Interviewer: The target is a GNAT family acetyltransferase from the Terrabacteria group, with this sequence: MKLEMREDRAVLIDDEKVVAYCSFVEEKDVWMIEHTVVDEAYQGQGLAKKVFLKVVQEARKQGKKIVPICSYAIHQFEKDESLKDVLKG

The starting minibinder is: QYYYYSDSWEEYVYAYQYARRQRGRRAENFHAARLGGRRPEDIPVEEFRRFIRALFRYLFVNNQ

Predicted starting complex, target first:
């Protein structure tokens, strides 16, 4: 399974099929995370967290702050204090 | 780990409640100004989606 960044999302690919992604819209220096999606057949493997954390990693690398809009991203930011460094204040 | 690929009213209500927790009265004032007191369930989902994006841009991105 391959994890990669695209222009507007992190994706996980299995046999040429995107099986999970975390997508965002960039406004100025802010990434607004709008969707975190995992293929139904791939549930229960922690793939949502993998694509979400890839977006977080890239935001840190590029000096971007994150605004969580989708419920998955909101939940992650509310439960994990270690993510506060990239949360848009 | 859950799926949220949904252009649903419920997804956007969740986002609105987060905005209220983070920005309180500013979020409420923006809602009143843009939606005139209409309840989220009385608004077409695509209009509410556009409202949520505008709200988040206003509260978290625009530094005017």
């Amino acid at each position: 399974m391959k994890l990669e960044m695209r222009e507007d999302r992190a994706v996980l690919i299995d046999d040429e099929k995107v099986v999970a992604y975390c997508s965002f819209v960039e406004e100025k220096d802010v990434w607004m995370i709008e969707h975190t999606v995992v293929d139904e057949a791939y549930q229960g493997q922690g793939l949502a967290k993998k694509v979400f954390l890839k977006v977080v990693q890239e935001a840190r690398k590029q000096g971007k702050k994150i605004v969580p809009i989708c419920s998955y991203a909101i939940h992650q930011f509310e439960k994990d204090e270690s993510l506060k460094d990239v949360l848009k204040g | 780990q859950y799926y949220y690929y949904s252009d649903s009213w419920e997804e956007y209500v969740y986002a609105y409640q987060y905005a209220r927790r983070q920005r309180g009265r500013r979020a409420e004032n923006f809602h009143a100004a843009r939606l005139g007191g209409r309840r989220p369930e009385d608004i077409p989902v695509e209009e509410f989606r556009r409202f949520i994006r505008a709200l988040f841009r206003y509260l978290f991105v625009n530094n005017q």

All structures and binding effects here come from computation, not measurement.

What is your verdict on the binder mutation N29->D: a help, a hindrance or neither?

Designer: Neither, by prediction. Position 29, in the binder's helix 2, makes no lasting target contact as asparagine or aspartate. The starting design remains the incumbent, our best so far.

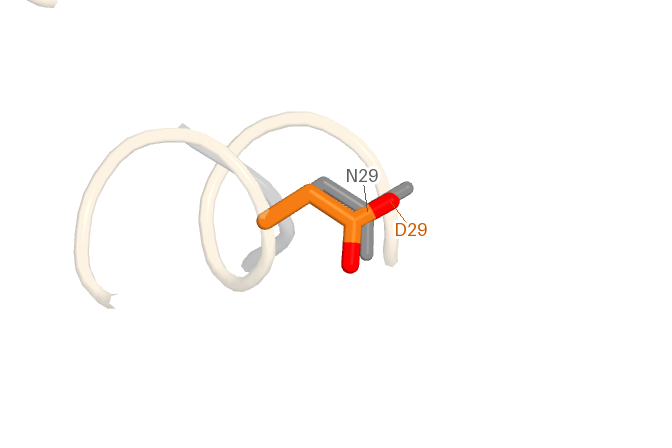
N29->D, with the old side chain gray and the new one orange; target residues, blue in other close-ups, are too distant to draw. Only one of the repeated predictions is pictured each time, with dashes for its possible hydrogen bonds; some don't hold up in repeat predictions, and the text doesn't count them.

Interviewer: Is Y18->M/F60->E a tighter or looser binder than the incumbent?

Designer: Far looser, as modelled. Y18 in helix 1 rests against target P68, I74 and E78, and F60 in helix 3 against target V67. The variant has no reliable bound arrangement. Losing both rings and putting a charge beside valine probably spoils the hydrophobic fit, though neither mutation can be singled out.

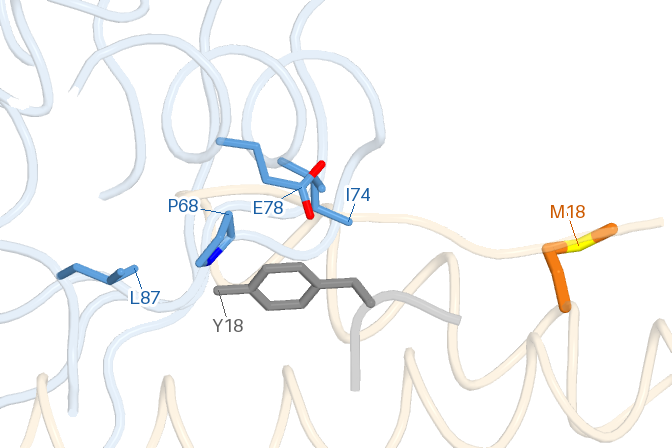
Y18->M, overlaid on the earlier pose, with target P68, I74, E78 and L87.

Interviewer: Does F56->L still hold onto the target as well?

Designer: No, it is predicted to hold less well. Both side chains reach from helix 3 to target V67 and I69, and binder F60 gains contact with target K88. Leucine may fill this nonpolar patch less fully than the broad phenyl ring.

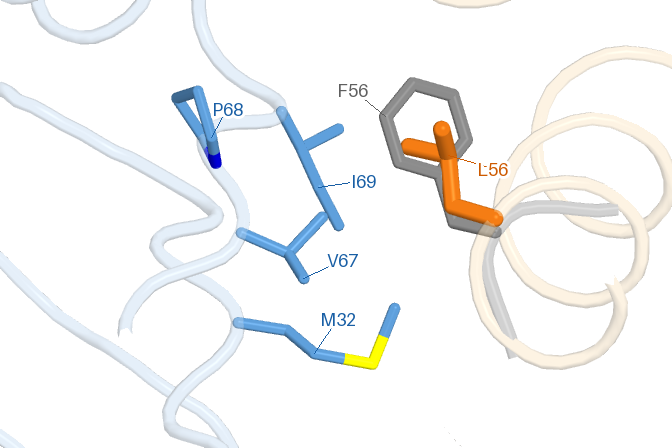
F56->L with target M32, V67, P68 and I69.

Interviewer: Where does H31->L land relative to the incumbent?

Designer: Above it in predicted binding, so it becomes the incumbent. Neither residue at this helix 2 position steadily touches the target. A hydrogen bond appears between binder S6 and target H35, but the contacts offer no direct explanation.

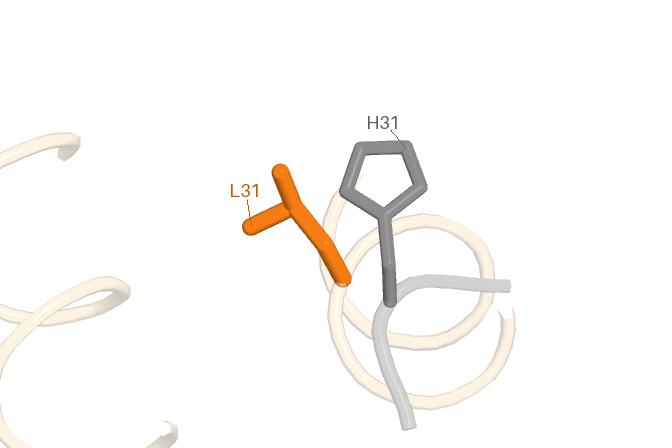
H31->L, with no target residue close enough to draw.

Interviewer: How does V13->Y/R34->L affect recognition of the target?

Designer: Predicted recognition improves, and both mutations carry forward. These positions, in helices 1 and 2, stay off the interface before and after. An effect on the binder's own fold is possible, but the contacts don't establish one.

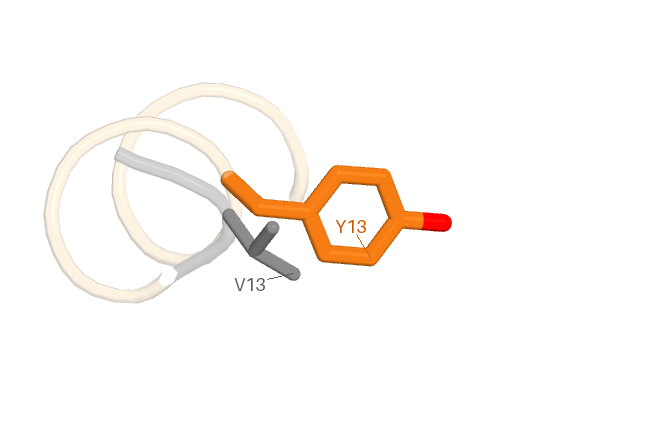
V13->Y, with no target residue within drawing range.

Interviewer: Is E11->L/Y14->F a help, a hindrance or neither?

Designer: A large hindrance, by prediction. In helix 1, E11 hydrogen-bonds to the backbone and side chain of target S71, while Y14 lies against target S71 and I74. The variant finds no convincing placement. Leucine cannot make those hydrogen bonds, a plausible cause, although losing the tyrosine hydroxyl may also matter.

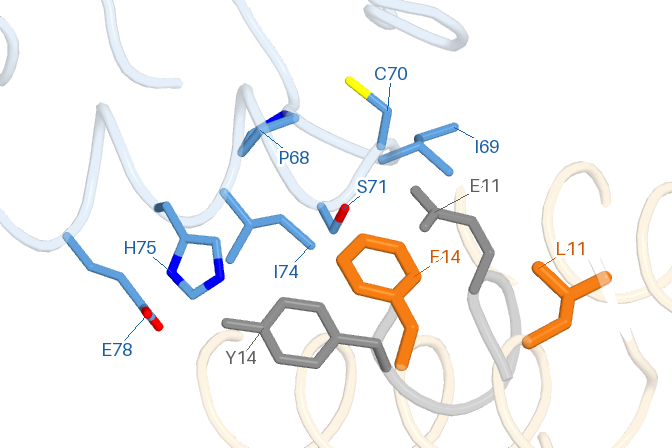
E11->L/Y14->F, overlaid on the earlier pose, with target residues including S71 and I74.

Interviewer: Does S6->A/F56->P bind more tightly or more loosely?

Designer: Far more loosely, the prediction says. Binder loop residue S6 has no steady contact in the incumbent, whereas F56 covers target V67 and I69. How the variant would sit is uncertain. Proline is my suspect, since it removes the ring and tends to break helices, but its effect isn't isolated.

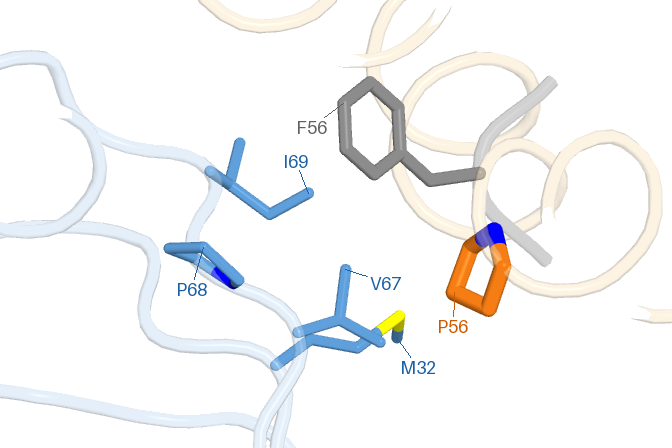
F56->P with target M32, V67, P68 and I69.

Interviewer: Does Y4->E/V61->N hold on as well as the incumbent?

Designer: No, its modelled grip is weaker. Binder loop position 4 trades a glancing contact with target V37 for a hydrogen bond to target H35. In helix 3, V61 sits against target E27, K28 and V30; asparagine instead hydrogen-bonds to E27 and touches target M32. Polar groups must shed water to pair up, so the new bonds may not repay the lost nonpolar contact.

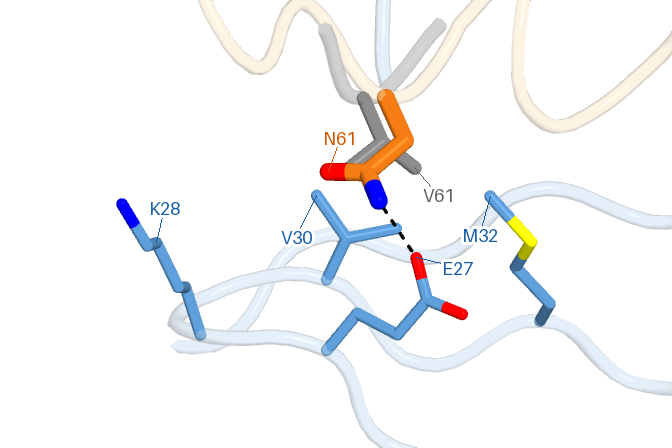
V61->N with target E27, K28, V30 and M32.

Interviewer: Where does Q1->R/S6->Q land?

Designer: On par in the predictions, so the incumbent stays. Binder Q1 only grazes target D39 and E40, and arginine has no steady partner. Neither serine nor glutamine at position 6 has one either, so little seems at stake in this part of the loop.

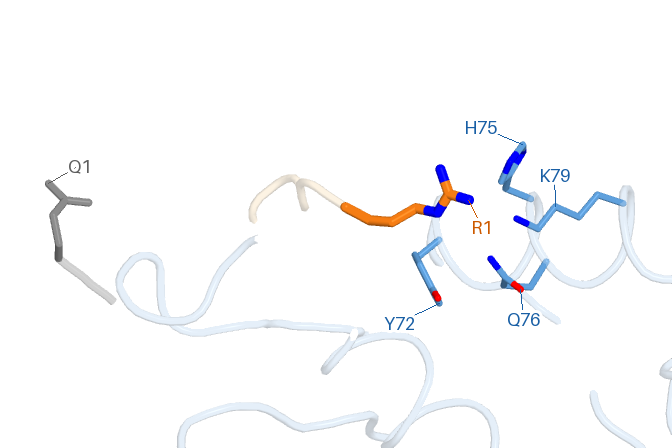
Q1->R, with the old binder overlaid on the new pose, near target Y72, H75, Q76 and K79.

Interviewer: What does R53->N/R57->I do to recognition?

Designer: Computed recognition looks essentially the same, and the pair isn't kept. These helix 3 arginines form salt bridges with target E34 and E27, respectively. N53 just brushes target M32, E34 and I69, while I57 leans on target E27 and M32. Either the new packing compensates or the bridges contribute little.

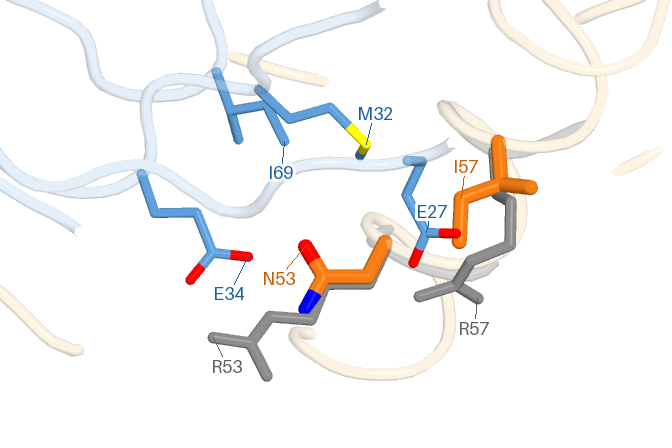
R53->N/R57->I with target E27, M32, E34 and I69.

Interviewer: Your verdict on F51->D: help, hindrance or neither?

Designer: Neither, as modelled, so the incumbent stands. Although it belongs to helix 3, position 51 doesn't engage the target in either form, which may be why such a drastic chemical change is tolerated.

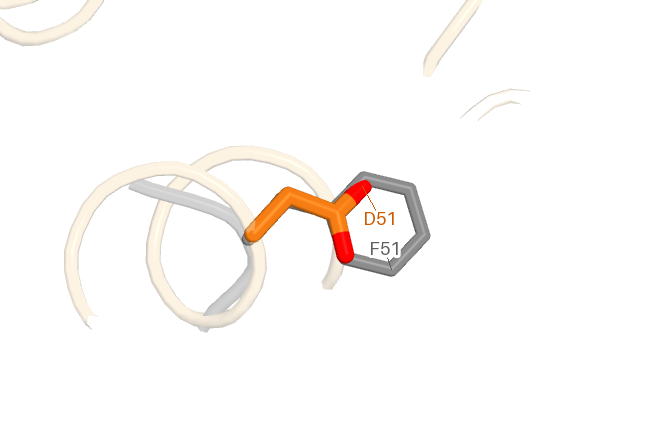
F51->D, with no target residue near enough to show.

Interviewer: Is Q1->Y/E11->H tighter or looser?

Designer: Looser, by prediction. Binder Y1 loses glutamine's faint contacts. H11 hydrogen-bonds to the backbone of target E34 and touches target C70, but gives up glutamate's bonds to target S71. Since position 1 tolerates arginine, I suspect the loss at S71.

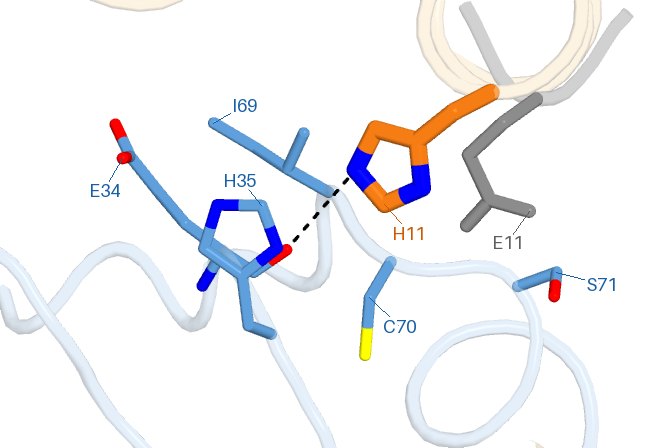
E11->H with target E34, H35, I69, C70 and S71.

Interviewer: Does E11->S/A15->I hold the target as well?

Designer: No, it is expected to hold less well. In helix 1, isoleucine extends alanine's contact with target I69 to C70 and I74, but the short S11 only skims target S71. The missing hydrogen bonds are again a likely cause, though crowding by isoleucine remains possible.

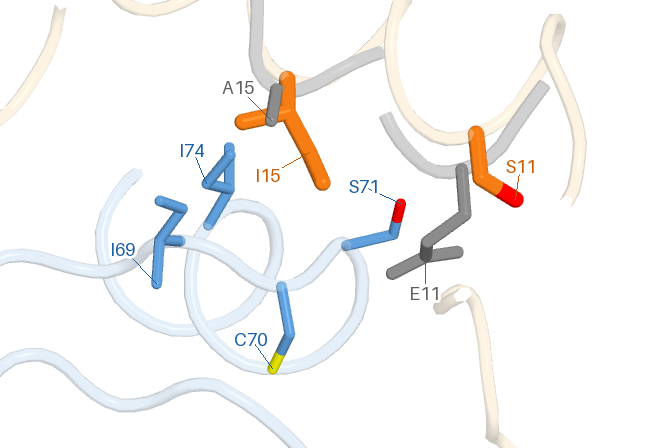
E11->S/A15->I with target I69, C70, S71 and I74.

Interviewer: Where does Y18->A land against the incumbent?

Designer: Far below it in predicted binding. Tyrosine spans target P68 and I74, while alanine reaches only I74. Binder V61 also loses target E27 and K28, although F60 gains a backbone hydrogen bond to target K88. This single mutation suggests that the ring helps seat the whole binder.

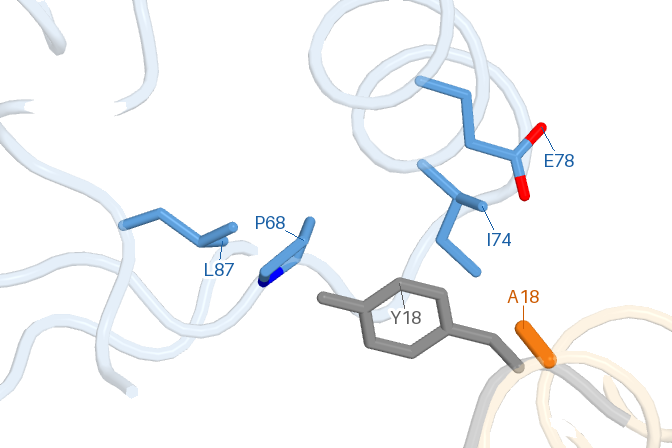
Y18->A with target P68, I74, E78 and L87.

Interviewer: Can you help me understand how R53->Y/N62->D affects recognition?

Designer: Predicted recognition improves, making this the incumbent. Y53 replaces the salt bridge to target E34 with a hydrogen bond and adds packing against target I69, while binder R57 gains target M32. Binder loop position 62 just grazes target K28 either way. Tyrosine plausibly suits this mixed polar and nonpolar patch, though aspartate's charge near lysine could contribute.

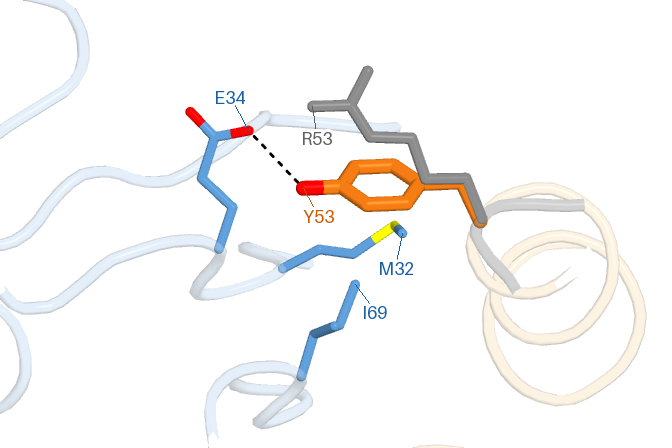
R53->Y with target M32, E34 and I69.

Interviewer: Would Y18->H/D62->N help, hinder or do neither?

Designer: It hinders predicted binding. Binder H18 keeps target I74 but loses P68, as alanine does. The restored N62 hydrogen-bonds to target K28, and binder F60 gains a backbone bond to target K88. The smaller, more polar ring probably costs more than these supply, but the reversal at 62 may share the blame.

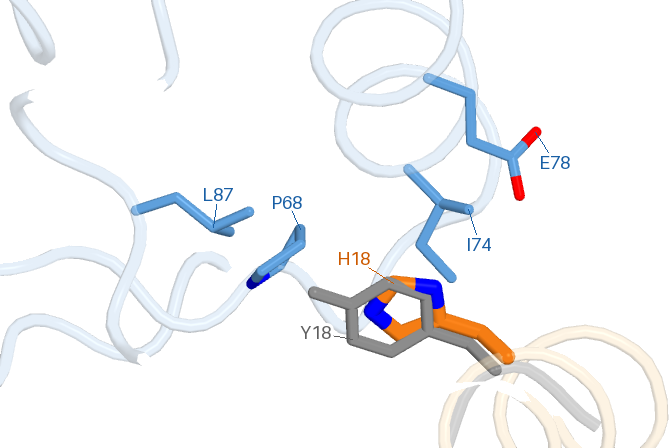
Y18->H with target P68, I74, E78 and L87.

Interviewer: Which design comes out best overall?

Designer: The one carrying V13->Y/H31->L/R34->L/R53->Y/N62->D. It is predicted to bind far better than the start, with a confidently modelled interface. Its sequence is: QYYYYSDSWEEYYYAYQYARRQRGRRAENFLAALLGGRRPEDIPVEEFRRFIYALFRYLFVDNQ

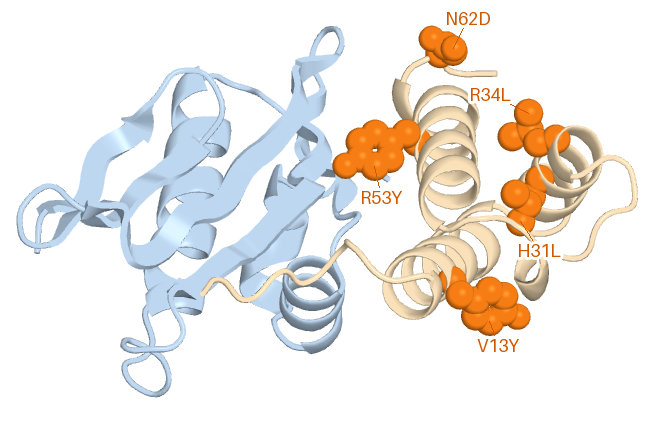
The final complex, with the target pale blue, the binder pale orange and side chains that differ from the start as orange spheres.

Interviewer: What does this target want from a binder?

Designer: The predictions favor aromatic side chains over target V67, P68, I69 and I74. The clearest cases are binder Y18 and F56, where single mutations to smaller residues weaken modelled binding; Y14 and F60 cover the same stretch. They also favor glutamate at binder position 11, hydrogen-bonded to target S71, and a nonpolar valine at 61, though that evidence comes from paired mutations. Binder Y53, spanning target E34 and I69, is favored together with D62, while position 57 accepts arginine or, alongside N53, isoleucine.

Away from the interface, binder L31 and the Y13/L34 pair are favored for reasons the contacts don't reveal. The predictions argue against shrinking the central rings, putting proline in helix 3, or trading nonpolar contacts for polar ones merely to add hydrogen bonds.